# Side-chain swaps in an antibody against a Clostridia DUF2007 protein

The binder, an antibody Fv, covered a mostly helical surface on a DUF2007 domain-containing protein from Clostridia. That surface mixed exposed leucines and valines with acidic side chains. All structures and binding outcomes here were computed, not measured.

Target, possibly one domain of the protein: MEWVKLASVRNDLEADLLGGLLDGEGIPVQKKYPRAGQYLKVFLGPVVEVEVWVPVARKEEARRVLEVFLDANPS

Starting Fv: VH: QVQLQQSGSEMARPGASVKLPCKASGDISSRSWIHWVKQRHGHGPEWIGNIAPALSQTNYAEKFKNKVTLTVDRSSRTVYMHLSRLTSEDSAVYYCTRMGRRDYTHYWGQGTSLTVSS VL: DILMTQTPLSLPVSLGDQASISCRSSQNLLDFSGNYTLEWYLQRPGQSPKLLIYKASERASGVPDRFSGSGSGTDFTLKISRVEAEDLGIYYCFQTLGLIGTFGGGTKLEIK

Modelled complex:
């Protein structure tokens, strides 16, 4: 299964909200922490940048979820 | 240009069910949550729930979760609010609205006036 | 569901007065981006509610600067520095934290 980055979000809580919407559509999700973000998460918790990844085969569905997420959760 | 199109009025008997349409523009249908709001004459608005037409997901206020079901027909870009077991308390104007927070441009349908009477 | 409590229920004023309306939520309305998910609406007779303030303190497009919003956490205030006739109607606070919305009970701004 090949994965692609859908979005970067500002913290772990935002990633979990987006991931919840993706899970509700049956889209598998992986969270990844950029190398600096992984280090900072150990010390700072949910304030570090989080990447949300989805299967390539589900990318277009996931983009629709992202658009709806942004409608309710502006930056 | 009309972004959310609702029927003007509907009538129903107690105990029946009704299905209220809200037709959305392509942009709203593909990118937004559509919210439903009830307002009885002489009362404040009540948030009922929402649906994102592009998704299969819905959210409901606790008060309405056993009264209302939201569905979508994507081919017609129409959201339906289903109301069951109608009583006189369900007589109200029902709005569908886009209350987006990305750009804070709000659209309101004209409202559907539902009258439940014997 | 988050409860929203508005006070007062009715606020009689003379034109030119300052008006102050309070809204309290049952839980903190800070979202994941650090913004308060609190909006203020005005509803005039026969109309749908119109957005005045978003993010607790930001004026919507076209809203006069005599309207100001403030507050944090669970306590929020809408102020009108000089009430004009067009400001009469019912004011509602509204929140949508976590994709579930709630309106406050309303405050009727009316002439003494």
């Amino acid at each position: 299964m090949e994965w692609v980055k859908l979005a970067s979000v500002r913290n772990d809580l935002e990633a979990d909200l987006l991931g919840g919407l993706l899970d509700g559509e049956g889209i598998p999700v992986q969270k990844k922490y950029p190398r600096a973000g992984q280090y900072l998460k150990v010390f700072l918790g949910p304030v570090v940048e989080v990447e949300v990844w989805v299967p390539v085969a589900r990318k277009e569905e996931a983009r629709r979820v992202l658009e709806v997420f942004l409608d309710a959760n502006p930056s | 240009q009309v972004q959310l199109q609702q029927s003007g009025s509907e009538m129903a008997r107690p105990g029946a069910s009704v299905k209220l349409p809200c037709k959305a523009s392509g942009d709203i249908s593909s990118r937004s949550w559509i919210h439903w709001v009830k307002q009885r004459h002489g009362h404040g608005p009540e948030w009922i729930g929402n649906i994102a037409p592009a998704l299969s997901q819905t959210n409901y206020a606790e008060k309405f979760k056993n009264k209302v079901t939201l569905t979508v027909d994507r081919s017609s870009r129409t959201v339906y609010m289903h109301l069951s077991r109608l009583t006189s308390e369900d007589s109200a104007v029902y709005y569908c609205t886009r209350m987006g927070r990305r750009d804070y441009t709000h659209y309101w349908g004209q409202g559907t006036s539902l009258t439940v009477s014997s | 569901d988050i409860l929203m409590t508005q006070t007062p229920l009715s606020l009689p004023v003379s034109l030119g007065d300052q008006a102050s309306i309070s809204c309290r939520s049952s839980q903190n309305l800070l979202d994941f981006s650090g913004n308060y998910t609190l909006e203020w609406y005005l509803q005039r007779p026969g109309q749908s509610p119109k957005l005045l303030i978003y993010k607790a303190s930001e004026r919507a497009s076209g809203v006069p600067d005599r309207f100001s919003g403030s507050g944090s956490g669970t306590d929020f205030t809408l102020k009108i520095s000089r009430v004009e006739a067009e400001d009469l109607g019912i004011y509602y606070c509204f929140q949508t934290l976590g994709l579930i919305g709630t309106f406050g009970g309303g405050t009727k701004l009316e002439i003494k």

Numbering is sequential along each chain. At the start, heavy-chain CDR-H2 lay against target L21, E25, V65 and V68, while CDR-H1 and CDR-H3 met the stretch from E67 to P74. Light-chain CDR-L1 covered target N11, L13, E14 and L17. Each step was made on, and compared with, the parent, meaning the best design so far.

## Step 1: heavy-chain R101→D and R102→N

This pair of CDR-H3 swaps was predicted to impair binding severely. Heavy-chain R101 had hydrogen-bonded to the backbone of target D71 and A72, and R102 had formed a salt bridge with target E67. The variant could not be placed reliably. Trading two positive charges for a negative one probably suited this acidic patch poorly.

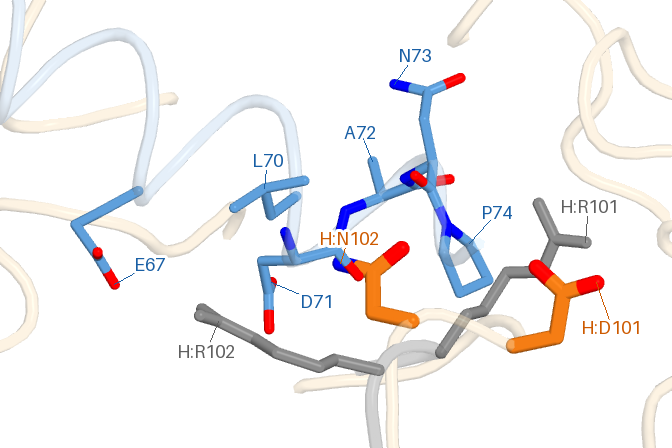
Heavy-chain R101→D and R102→N laid onto the parent's pose near target E67, D71, A72 and P74, with old side chains gray, new ones orange and target residues blue. The close-ups each come from a single predicted structure, whose polar contacts are dashed; only those that persist from model to model count as bonds in the text.

## Step 2: heavy-chain R102→S

With R102→S alone, the Fv was predicted to bind more weakly. The arginine had paired with target E67, hydrogen-bonded to its backbone and rested against L70 and D71. No dependable pose emerged for serine, which presumably lacked the reach and charge to replace it.

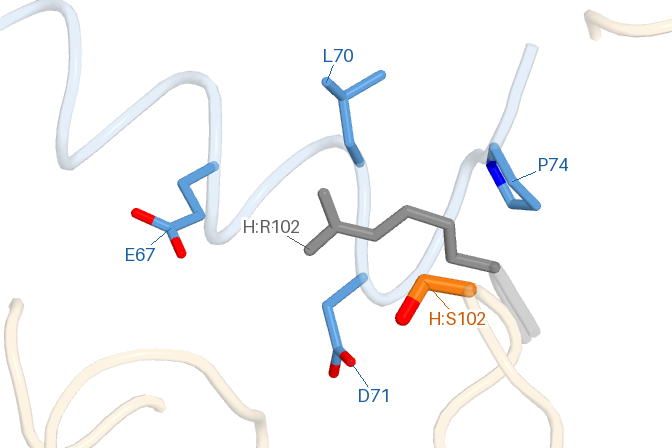
Heavy-chain R102→S with target E67, L70, D71 and P74.

## Step 3: light-chain T96→D

The T96→D variant, changed in CDR-L3, was predicted to bind much more weakly. The threonine had made no lasting contact with the target, and the variant's placement was uncertain, so contacts did not explain the loss. An added negative charge may have been unfavorable.

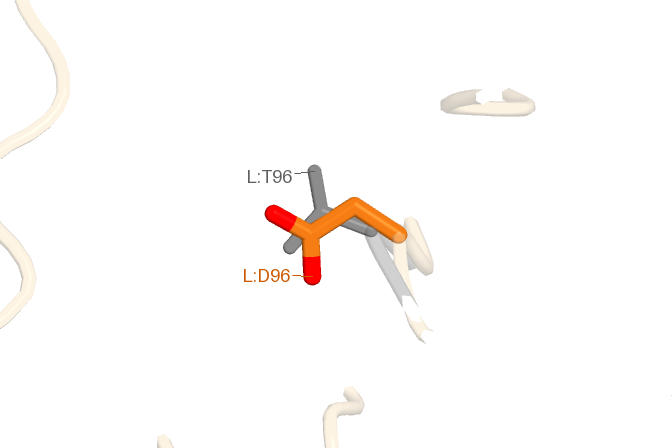
Light-chain T96→D laid onto the parent's pose, with no target residue near enough to draw.

## Step 4: heavy-chain L55→I

In CDR-H2, L55→I was predicted to improve binding. Isoleucine kept the leucine's packing against target E25, V65 and V68 and added R64. Elsewhere, heavy-chain R102 gained a backbone hydrogen bond with target D71, and light-chain S33 lost its bond to target P74. Branching closer to the backbone may have fitted the two helices better. This variant became the parent.

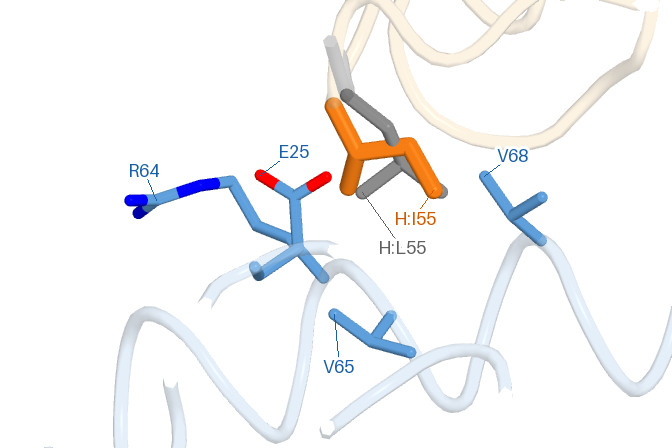
Heavy-chain L55→I with target E25, R64, V65 and V68.

## Step 5: heavy-chain I55→K

Lysine at the same position was predicted to impair binding sharply. The isoleucine's snug packing gave way to a model with no trustworthy pose. Although target E25 offered a possible partner, a flexible, charged side chain was probably a poor match for V65, V68 and the positive R64.

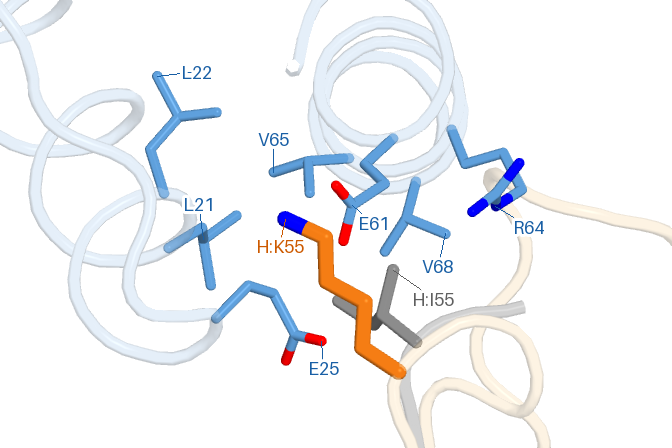
Heavy-chain I55→K laid onto the parent's pose among target L21, E25, R64, V65 and V68.

## Step 6: heavy-chain G100→Y and R102→G

Together, G100→Y and R102→G were predicted to weaken binding greatly. Heavy-chain G100 had only grazed target D71, whereas R102 had held E67 and L70. The variant's pose was unresolved. Crowding by tyrosine, loss of the salt bridge or a reshaped CDR-H3 could each have contributed.

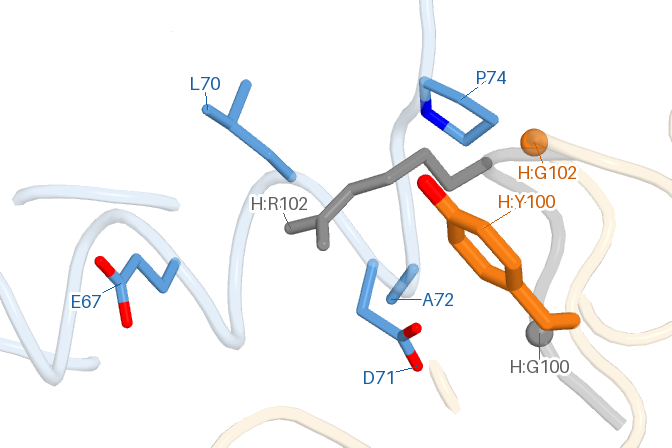
Heavy-chain G100→Y and R102→G with target E67, L70, D71 and A72.

## Step 7: heavy-chain G100→P and light-chain F32→Y

The Fv carrying G100→P and F32→Y was predicted to bind far more weakly. In this parent, light-chain F32 lay against target L13, and the variant had no reliable placement. Proline might have forbidden a loop shape that glycine allowed, or the tyrosine hydroxyl might have disturbed a nonpolar contact.

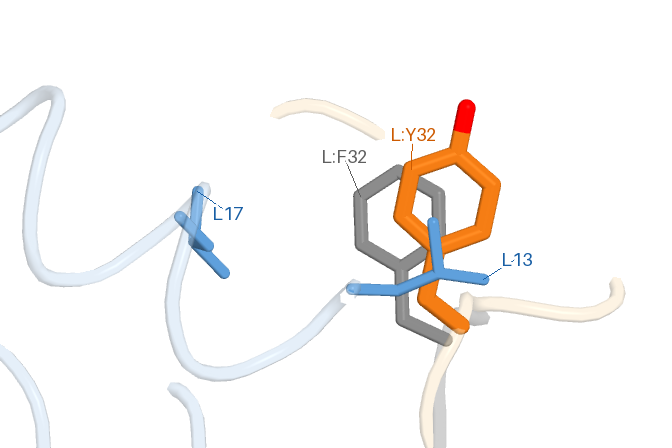
Light-chain F32→Y laid onto the parent's pose beside target L13 and L17.

## Step 8: heavy-chain R101→K and light-chain T96→N

Combining R101→K with T96→N gave a design predicted to bind more tightly. Lysine kept the arginine's positive charge, its bonds to the backbone of target D71 and A72, and its packing on A72 and P74. Light-chain N96, like threonine, made no persistent target contact, and heavy-chain R102 lost its backbone bond with target D71. The contacts did not account for the gain, and neither swap could be credited alone. Both passed into the new parent.

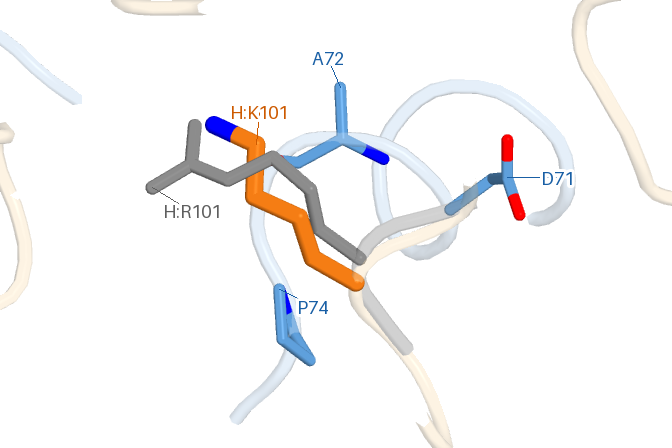
Heavy-chain R101→K with target D71, A72 and P74.

## Step 9: heavy-chain G100→R and K101→V

Binding was predicted to be much weaker with G100→R and K101→V. These swaps moved the positive charge one position along CDR-H3 and removed the lysine that had lain against target A72 and P74. No credible pose was found. Net charge was unchanged, suggesting that its position or the loop's shape mattered.

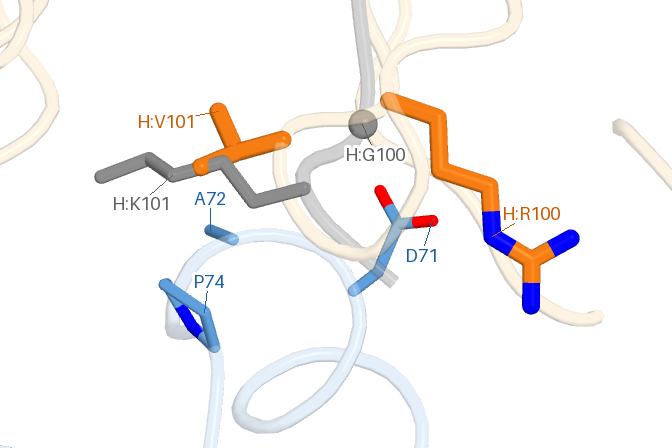
Heavy-chain G100→R and K101→V with target D71, A72 and P74.

## Step 10: heavy-chain Q57→R and light-chain F32→Y

The swaps Q57→R and F32→Y were jointly predicted to impair binding. Heavy-chain Q57 had hydrogen-bonded to target E25 and the L21 backbone while packing on G24 and E25. Arginine bonded to the backbone of G20 and L21 but left E25, despite their opposite charges. Light-chain Y32 kept target L13 and E14, losing the phenylalanine's packing on L17 and its backbone bond to N11. Either set of losses could have been responsible.

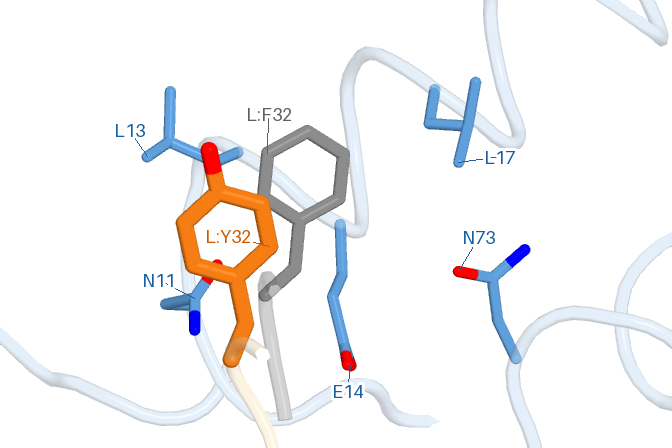
Light-chain F32→Y with target N11, L13, E14 and L17.

## Step 11: light-chain S33→G

S33→G in CDR-L1 was predicted to leave binding about the same. Serine had hydrogen-bonded to target R10 and E14, which glycine merely brushed. These bonds probably added little, as is common where water competes for polar groups. The parent was kept.

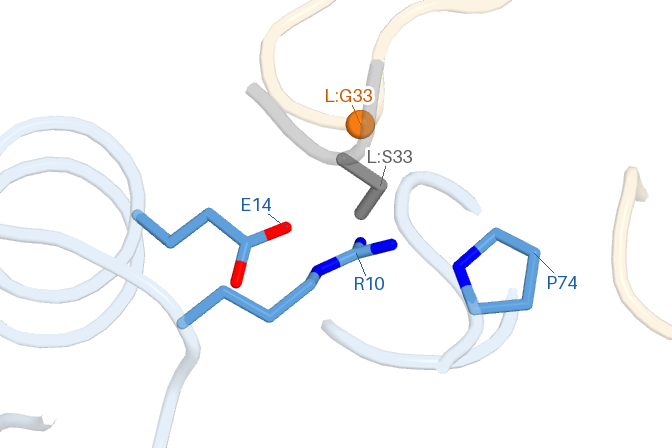
Light-chain S33→G with target R10, E14 and P74.

## Step 12: heavy-chain I55→F

After I55→F, the Fv was predicted to bind much more weakly. Phenylalanine touched the same target residues as isoleucine: E25, R64, V65 and V68. However, heavy-chain A52 lost its packing on target V68, and heavy-chain Q57 its packing on target E25. The larger ring apparently propped its CDR-H2 neighbors off the surface.

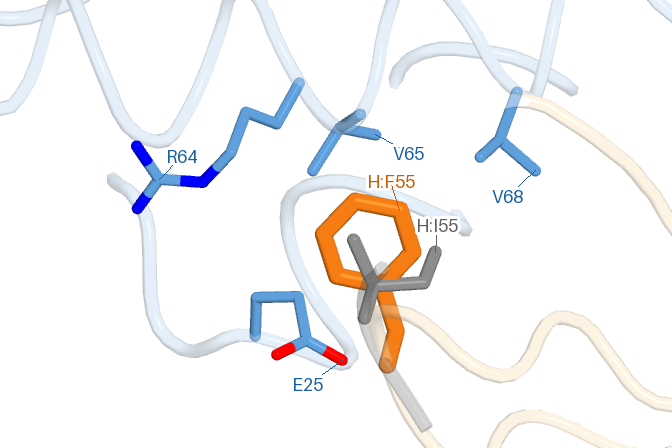
Heavy-chain I55→F with target E25, R64, V65 and V68.

## Step 13: light-chain G98→F

The CDR-L3 swap G98→F was predicted to improve binding. Glycine had scarcely reached target A72, whereas phenylalanine settled against L17. Light-chain F32 also gained packing on target N73, while light-chain S33 lost its bond to target E14. The ring probably filled spare room and buried more of the exposed leucine. This design became the parent.

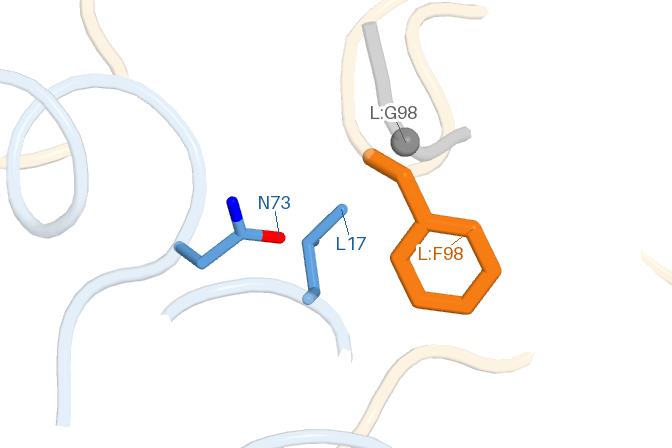
Light-chain G98→F with target L17 and N73.

## Step 14: heavy-chain K101→F

Phenylalanine in place of K101 was predicted to impair binding heavily. It retained the backbone bond with target D71 and packing on A72, but lost the hydrogen bond to A72 and the contact with P74. Heavy-chain R31 also lost its salt bridge to target E67, and heavy-chain W33 its packing on target L21 and D71, although light-chain S33 regained target E14. A ring cannot donate lysine's side-chain hydrogen bond, and its bulk may have shifted the heavy chain.

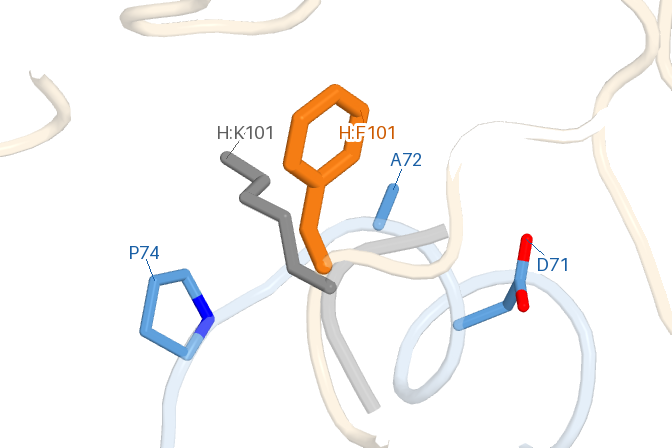
Heavy-chain K101→F with target D71, A72 and P74.

## Step 15: heavy-chain R102→F and light-chain L99→A

Far weaker binding was predicted for R102→F with L99→A. Heavy-chain F102 lost both of the arginine's bonds to target E67 and only skimmed L70, D71 and P74. Light-chain A99 no longer packed on target L17. Heavy-chain W33 and Q57 and light-chain S33 also lost contacts with target L21, G24 and R10, respectively. The salt bridge and the leucine packing went together, so their costs could not be separated.

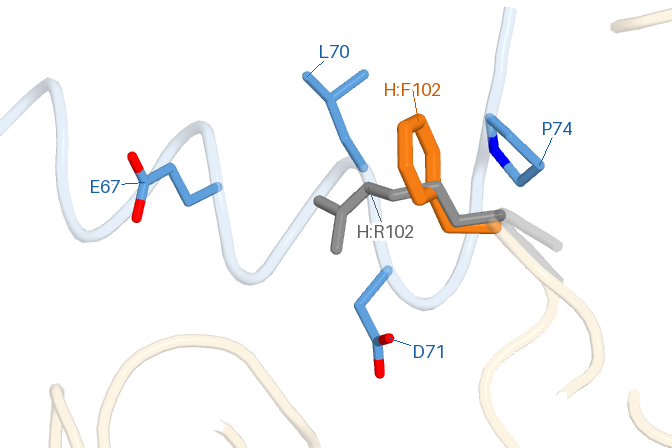
Heavy-chain R102→F with target E67, L70, D71 and P74.

## The resulting design and what the target favored

The best design came from step 13 and carried heavy-chain L55→I and R101→K with light-chain T96→N and G98→F. It was predicted to bind much more tightly than the starting Fv, with moderate confidence in its modeled interface.

Final Fv: VH: QVQLQQSGSEMARPGASVKLPCKASGDISSRSWIHWVKQRHGHGPEWIGNIAPAISQTNYAEKFKNKVTLTVDRSSRTVYMHLSRLTSEDSAVYYCTRMGKRDYTHYWGQGTSLTVSS VL: DILMTQTPLSLPVSLGDQASISCRSSQNLLDFSGNYTLEWYLQRPGQSPKLLIYKASERASGVPDRFSGSGSGTDFTLKISRVEAEDLGIYYCFQNLFLIGTFGGGTKLEIK

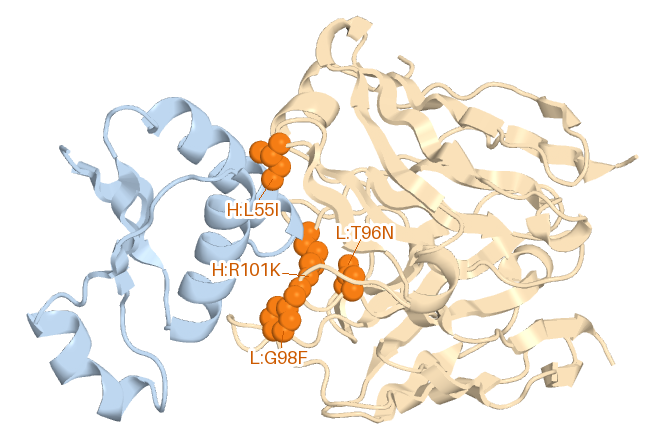
The final complex, with the target pale blue, the binder pale orange and side chains changed from the start as orange spheres.

Around target E67 and D71, the predictions favored long, positive side chains. Heavy-chain R31 and R102 paired with E67, heavy-chain R98 paired with D71, and heavy-chain K101 bonded to the backbone of D71 and A72. Heavy-chain W33 spanned target L21, V68 and D71, though it was never varied, nor were R31 and R98.

On the nonpolar patches, the predictions favored matching size to space. Target V65 and V68 suited a compact, branched isoleucine at heavy-chain 55, with heavy-chain Q57 bonding to target E25 nearby. Target L17 had room for phenylalanine at light-chain 98, alongside light-chain F32 and L99. Light-chain S33's side chain appeared dispensable.

The predictions argued against lysine or phenylalanine at heavy-chain 55, removing the charge at heavy-chain 101 or 102, and aspartate at light-chain 96. Replacing heavy-chain G100 or Q57, or light-chain F32 or L99, also accompanied weaker predicted binding, but only in paired swaps, so keeping those residues was the more tentative preference.